A tryptophan, the only one in its chain, sat in a loop at the site explored here on lactoylglutathione lyase from Roseivirga.

The target sequence was: MGNLMSKPIKKKPKQPILNWFEIPVLDLQRAVAFFNHVYDVQLEIIGTTEYAMAMLPTDTGVGGALVMGQGCIPSETGVLIYLNAVDDMEVMLERIEQAGGRVIMRKTIISDDSGYFSLFIDSEGNKLALHSNI

The starting minibinder, 87 residues long, was: GVPSLEELAERLARLVEKHPHQFMFVYKFIYRVELSSPAAAVELARAILERARKLLSSPKAARFDEEDREDIEEVLGYLEDFLERNR

In silico complex, binder last:
């Protein structure tokens, strides 16, 4: 296993490769309810009937959003985003199942220096990952 | 219900006030609206620009650091250019 997550980014790098990401959803209200429960947050929906989003909280680093609209098709394949496990990972996995998601790989060590990850399916059918250092 | 373009512009401007570092991604929203309705995108862009300019000239702007101001000014420039091209 490589050291893909051996050190968290504490400050904005000079030229980061990733500036923004989007998680496609079919039902934005359902997806917001899912993420609100898993992350214990209150996401706000912004948009029109043709295109809407809910921005994910960030105080530093890369931001992203749940997006609904033409071409926003959830999938278990393609790019895999590793989301920060802001709470204990096993507690978050329980919240995922409570909120209508499905855990497909439980907390798994990457390496002593790279921490842990897990895999799940969200309410919309996307395959996503959680990552933590502990 | 479906929010009006003025309501959407107000909410996006409020996002700039609360999280100015995220304002620069607002123009992606303009692009997506433009795909559906160029006229709606012009109206939204104008409404956001007016509100962001008012924010920058208000006492609240003193709370922005240099990086935040650069982010906001970049988005204002984008909106100005967009409106000029669609005059």
């Amino acid at each position: 296993m490589g050291n893909l997550m051996s050190k968290p980014i504490k400050k904005k790098p000079k030229q980061p490769i990733l500036n923004w990401f989007e998680i496609p959803v079919l039902d934005l209200q359902r997806a917001v309810a899912f993420f609100n429960h898993v992350y214990d947050v209150q996401l706000e929906i912004i948009g029109t009937t043709e295109y809407a989003m809910a921005m994910l909280p960030t105080d530093t680093g890369v931001g992203g959003a749940l997006v609904m609209g033409q071409g926003c098709i959830p999938s278990e394949t393609g790019v895999l985003i590793y989301l920060n496990a802001v709470d204990d990972m096993e507690v978050m996995l329980e919240r995922i199942e409570q909120a209508g998601g499905r855990v497909i790989m439980r907390k798994t060590i990457i390496s002593d220096d790279s921490g842990y990850f897990s895999l799940f399916i969200d309410s919309e059918g996307n395959k996503l990952a959680l990552h933590s250092n502990i | 219900g479906v929010p009006s373009l003025e309501e959407l512009a107000e909410r996006l401007a409020r996002l700039v006030e609360k999280h100015p570092h995220q304002f620069m991604f607002v123009y992606k929203f303009i692009y997506r609206v433009e795909l559906s309705s160029p006229a709606a995108a012009v109206e939204l862009a104008r409404a956001i620009l007016e509100r962001a300019r008012k924010l920058l000239s208000s006492p609240k702007a003193a709370r922005f650091d240099e990086e935040d101001r650069e982010d906001i000014e970049e988005v204002l420039g984008y909106l100005e250019d967009f409106l000029e091209r669609n005059r």

Every structure and binding outcome below came from computation, not measurement. Each round added mutations to the best binder so far, the incumbent.

Round 1 tried p.Arg11Trp/p.Phe25Thr in helices 1 and 2. The starting binder had no reliable placement, so the original contacts were unknown. The variant was predicted to stick worse than the incumbent. It could not be placed either, leaving the loss unexplained.

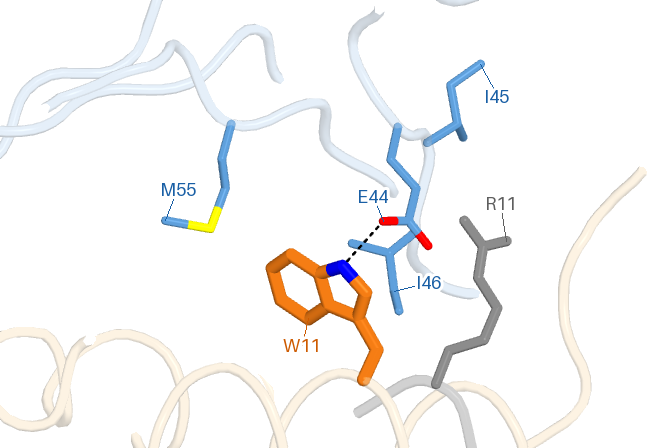
Mutation p.Arg11Trp, old side chain gray and new orange, with target Glu44, Ile45, Ile46 and Met55 in blue. Here and below, any dashes link polar atoms that lie close in one sampled model; some don't hold up in repeat predictions, and the text doesn't count them.

Round 2 made p.Gln22Tyr/p.Phe25Thr/p.Phe29His in helix 2 and the preceding loop, again without known contacts. Estimated affinity was lower than the incumbent's. The pose remained too uncertain to suggest why.

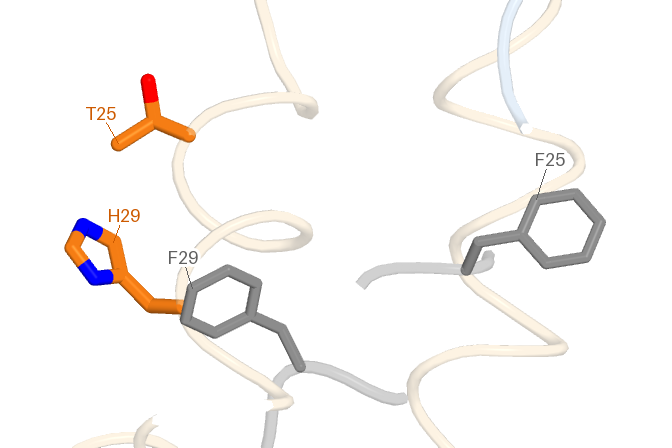
Mutations p.Phe25Thr/p.Phe29His, with the old binder overlaid on the new pose and no target residue within drawing range.

Round 3 changed two loop residues of unknown contacts through p.Pro3Met/p.His19Tyr. This binder was modelled to grip better and became the incumbent. A defined pose emerged, with Met3 against target Ile46 and Tyr19 against target Met55 and Thr58. Both plausibly helped by covering nonpolar surface, though their contributions could not be separated.

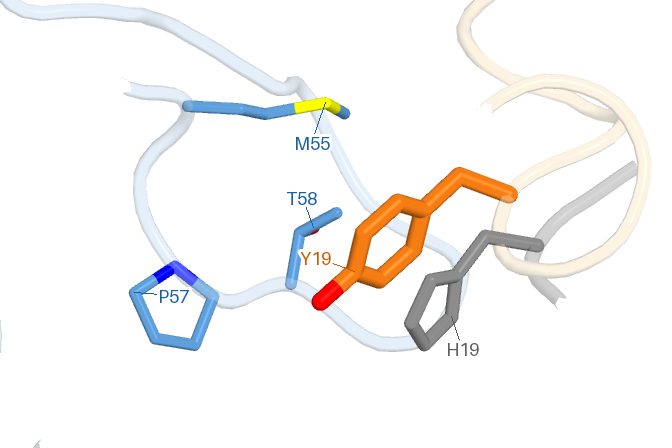
Mutation p.His19Tyr with target Met55, Pro57 and Thr58.

Round 4, p.Tyr19Met/p.Phe29Asp, replaced that tyrosine and a helix 2 phenylalanine lying against target Ile46, Gly47, Tyr51 and Met53. The computed verdict was strongly unfavorable. The pose became uncertain, perhaps from losing the tyrosine ring, putting a charge on a greasy patch, or both.

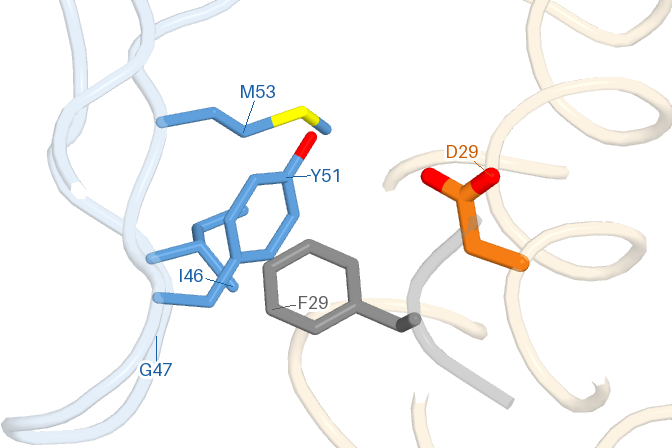
Mutation p.Phe29Asp overlaid on the earlier pose, with target Ile46, Gly47, Tyr51 and Met53.

Round 5, p.Tyr19His/p.His21Gly/p.Phe29Ala, changed the same aromatics plus a loop histidine that grazed target Thr60. This binder was predicted to stick far worse. No dependable pose remained to show which mutation was responsible.

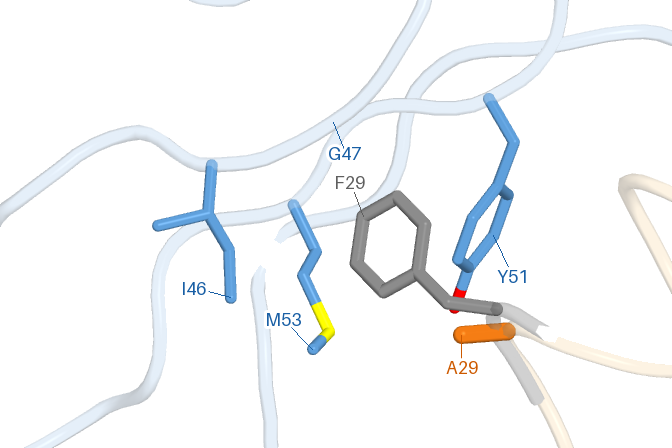
Mutation p.Phe29Ala with target Ile46, Gly47, Tyr51 and Met53.

Round 6 tested p.Gln22Ser/p.Arg32Val. The loop glutamine had touched target Met55 and hydrogen-bonded to the Gly61 and Gly63 backbone; the helix 2 arginine had touched target Tyr51 and bonded to the Gln70 backbone. Estimated affinity fell. The shorter side chains kept the packing but lost those bonds, which probably outweighed a new one from binder Lys28 to target Tyr51.

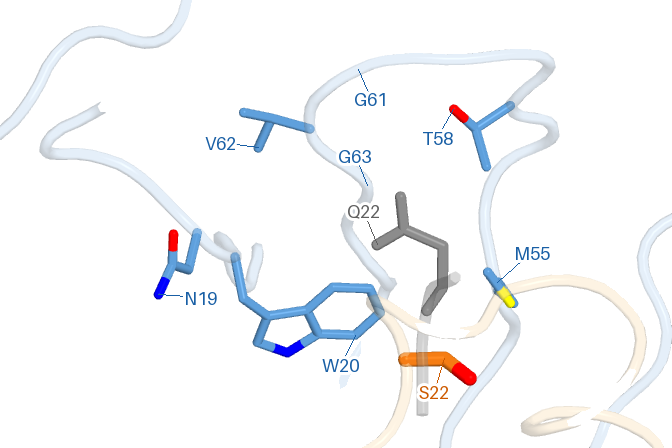
Mutation p.Gln22Ser with target Trp20, Met55, Gly61 and Gly63.

Round 7, p.Met3Pro/p.Tyr19His/p.His21Arg, altered loop residues that had met target Ile46, Met55, Thr58 and, faintly, Thr60. The modelled grip was much weaker. The binder lost its defined placement, consistent with undoing both round 3 mutations.

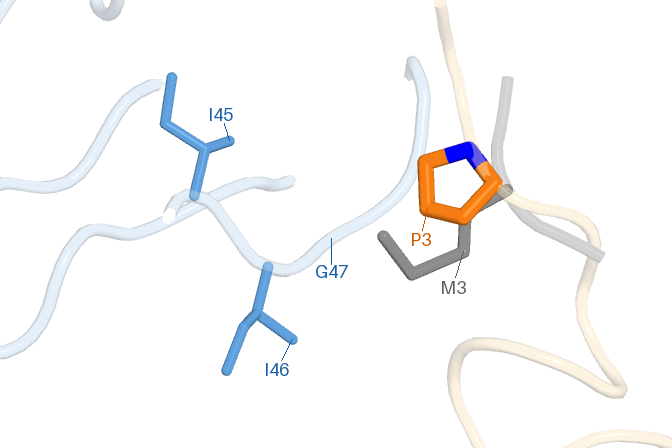
Mutation p.Met3Pro with target Ile45, Ile46 and Gly47.

Round 8 introduced p.Val2Asn/p.Leu8Val. The N-terminal valine had rested on target Thr49, while the helix 1 leucine skimmed target Ile46, Gly47 and Thr48. The computed verdict was favorable, and both mutations were kept. Binder Asn2 touched target Thr48 and Thr49, hydrogen-bonding to the latter's backbone. Binder Val8 met target Gly47, and binder Leu12 reached target Ile46, suggesting that helix 1 sat more snugly.

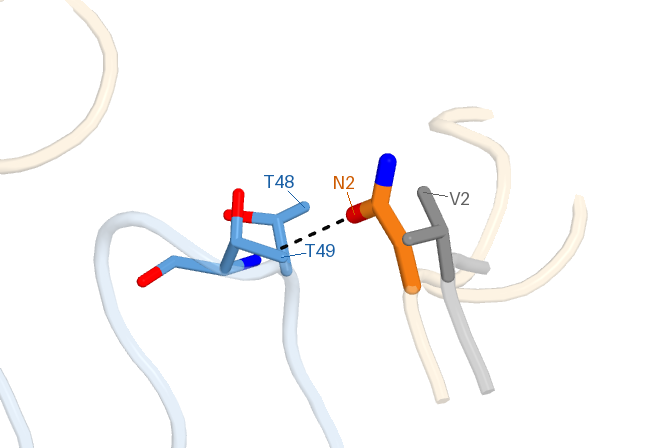
Mutation p.Val2Asn with target Thr48 and Thr49.

Round 9, p.Asn2Val/p.Tyr19His, replaced that asparagine and the tyrosine covering target Met55 and Thr58. The binder was expected to stick far worse. Its Val2 lacked the backbone bond, His19 found no steady partner, and Leu15 and Gln22 also lost contacts. The smaller, more polar histidine may have been a poor anchor for the loop.

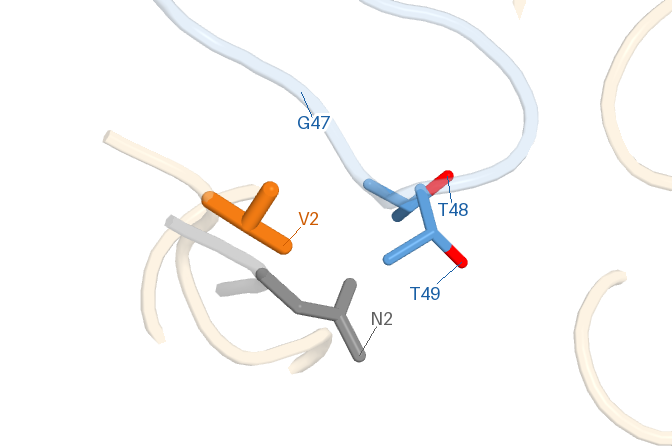
Mutation p.Asn2Val with target Gly47, Thr48 and Thr49.

Round 10 made p.His21Asn/p.Lys28Ser/p.Phe29Ala. The histidine had touched target Thr60, the lysine had formed a salt bridge with target Glu22, and the phenylalanine had covered the patch around target Met53. Estimated affinity rose, and all three mutations were carried forward. Binder Asn21 brushed target Thr60 and Gly61, Ser28 hydrogen-bonded to target Glu22, and Ala29 touched target Tyr51. Binder Arg32 took over the salt bridge and reached target Val67 and Cys72. Smaller side chains may have let helix 2 resettle; the phenylalanine was dispensable here.

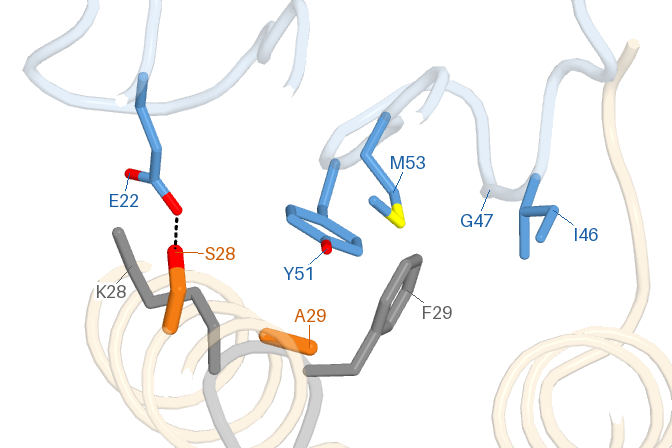
Mutations p.Lys28Ser/p.Phe29Ala with target Glu22, Ile46, Tyr51 and Met53.

Round 11, p.Val8Ser/p.Phe25Met, exchanged the valine on target Gly47 and a ring against target Trp20 and Met53. The predicted grip was far poorer. Binder Ser8 bonded to the target's Gly47 backbone, but binder Met3 lost its own bond there. Binder Met25 touched target Trp20 and Met55. Serine may have disturbed the backbone pairing, and flexible methionine may have suited the tryptophan less than a ring did.

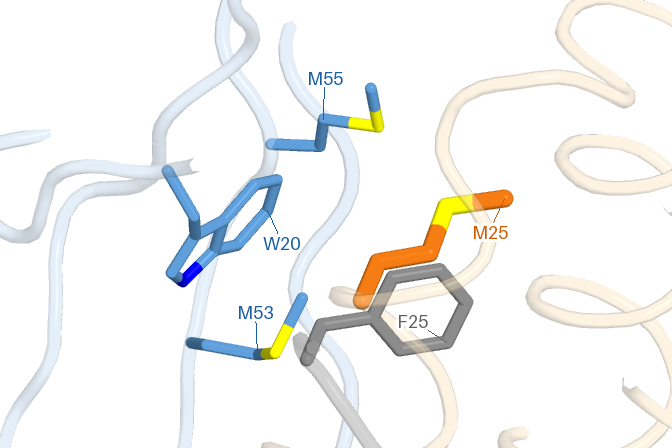
Mutation p.Phe25Met with target Trp20, Met53 and Met55.

Round 12, p.Asn2Tyr/p.Glu67Gln, changed the asparagine bonded to target Thr49 and a helix 5 glutamate without steady target contacts. The computed verdict was neutral, so the incumbent stayed. Binder Gln67 remained unengaged, while Tyr2 spread over a patch including target Gln29, Ile45 and Met68. Broader packing perhaps only offset the lost hydrogen bond.

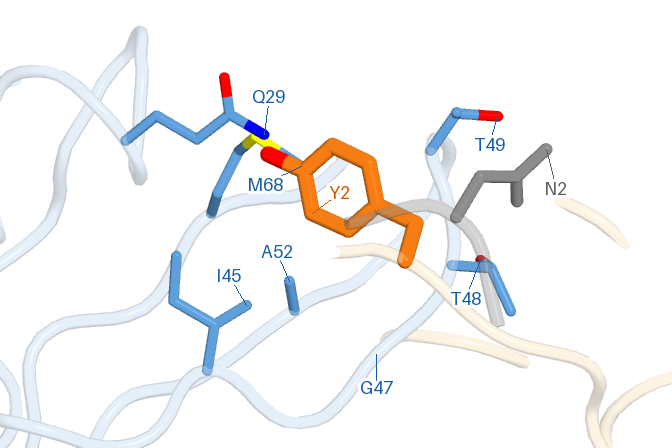
Mutation p.Asn2Tyr with target Gln29, Ile45, Thr49 and Met68.

Round 13 tried p.Gln22Lys/p.Arg32Tyr. The glutamine had touched target Trp20 and Met55 and bonded to Gly61 and Gly63; the arginine had paired with target Glu22 and lain against Tyr51, Val67 and Cys72. This binder was predicted to stick better and became the incumbent. Its Lys22 lay along target Trp20, Thr58 and Gly63, bonding to the Asp59 and Gly61 backbone, while its Asn21 gained a bond to the target's Thr60 backbone. Binder Tyr32 kept the arginine's packing and added target Gly69. An amine among backbone carbonyls and a ring on a largely nonpolar surface could each have helped.

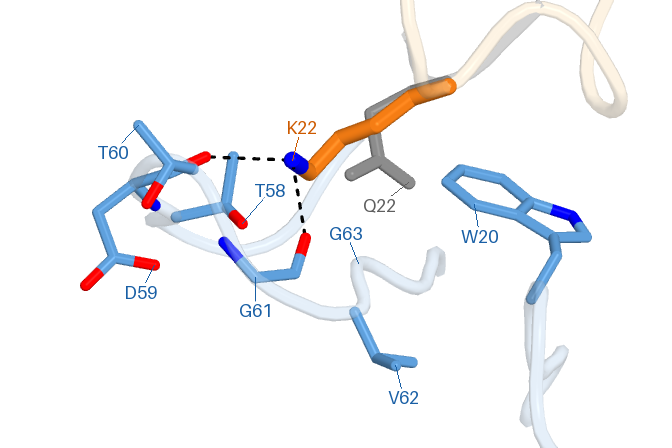
Mutation p.Gln22Lys with target Trp20, Thr58, Asp59, Gly61 and Gly63.

Round 14, p.Val8Ala/p.Lys22Glu, trimmed the valine on target Gly47 and reversed the charge beside the target's Asp59 loop. Estimated affinity was far lower. No trustworthy pose survived; possibly that loop repelled glutamate, though reduced packing from alanine could also have mattered.

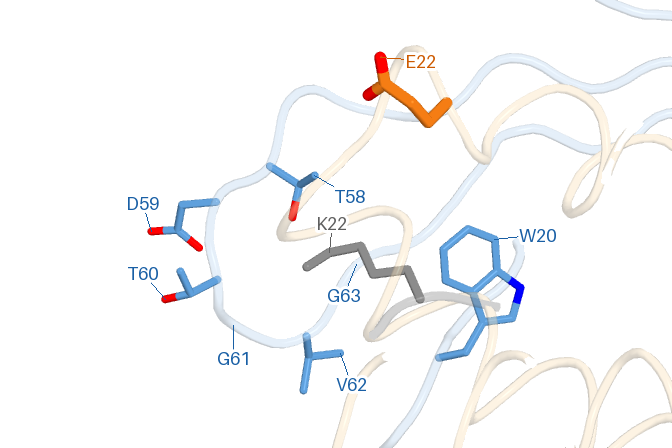
Mutation p.Lys22Glu overlaid on the earlier pose, with target Trp20 and Thr58 through Gly63.

Round 15, p.Asn2Arg/p.Lys22Arg, replaced the same lysine and the asparagine on target Thr49. The modelled grip weakened. Binder Arg2 still touched that threonine. Binder Arg22 bonded to target Thr58, Thr60 and Gly61 but left Trp20, and binder Asn21 lost its backbone bond. Positive charge alone seemed insufficient, with arginine's broad tip perhaps fitting less well.

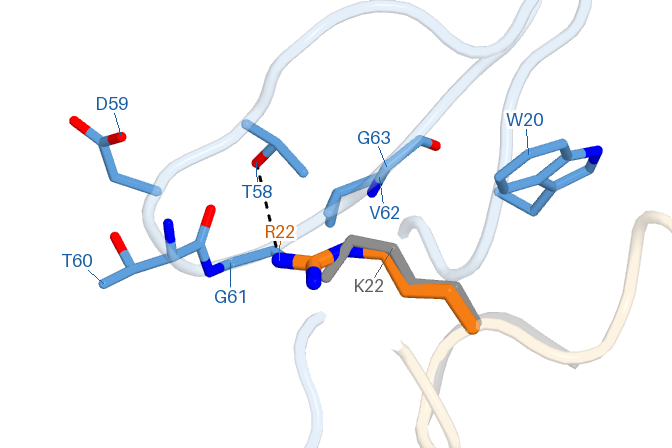
Mutation p.Lys22Arg with target Trp20, Thr58, Thr60 and Gly61.

Round 16, p.Leu15Glu/p.Ser36Arg, changed a helix 1 leucine on target Ile46 and Met55 and a helix 2 serine beside target Glu50. The computed verdict was strongly unfavorable. Binder Arg36 formed a salt bridge with that glutamate, but Glu15 lost target Ile46 and Lys22 lost target Trp20. A charge on the hydrophobic patch probably cost more than the bridge returned.

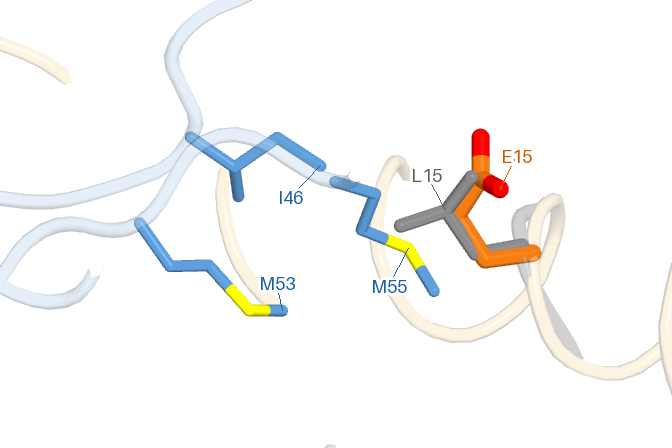
Mutation p.Leu15Glu with target Ile46, Met53 and Met55.

The round 13 design finished best, with predicted binding far better than the start's. It carried p.Val2Asn/p.Pro3Met/p.Leu8Val/p.His19Tyr/p.His21Asn/p.Gln22Lys/p.Lys28Ser/p.Phe29Ala/p.Arg32Tyr.

Its sequence was: GNMSLEEVAERLARLVEKYPNKFMFVYSAIYYVELSSPAAAVELARAILERARKLLSSPKAARFDEEDREDIEEVLGYLEDFLERNR

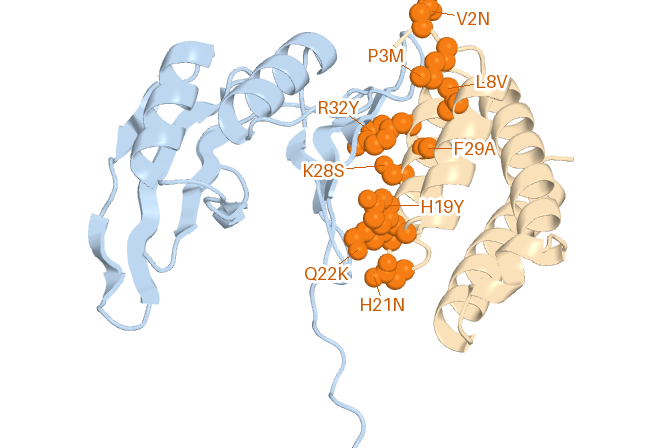
The final complex, target pale blue and binder pale orange, with side chains differing from the start as orange spheres.

Overall, the predictions favored nonpolar cover for target Ile46, Gly47 and Met55, supplied by binder Met3, Val8, Leu12, Leu15 and Tyr19. Around target Trp20 they favored binder Phe25 and Lys22, the lysine also donating hydrogen bonds to the neighboring target loop. Along helix 2 they preferred a small polar residue at 28, a small one at 29 and an aromatic at 32. They disfavored designs that replaced binder Tyr19, shrank Val8, or put acidic residues at 15, 22 or 29. Because mutations always came in groups, each single-position preference remained an inference.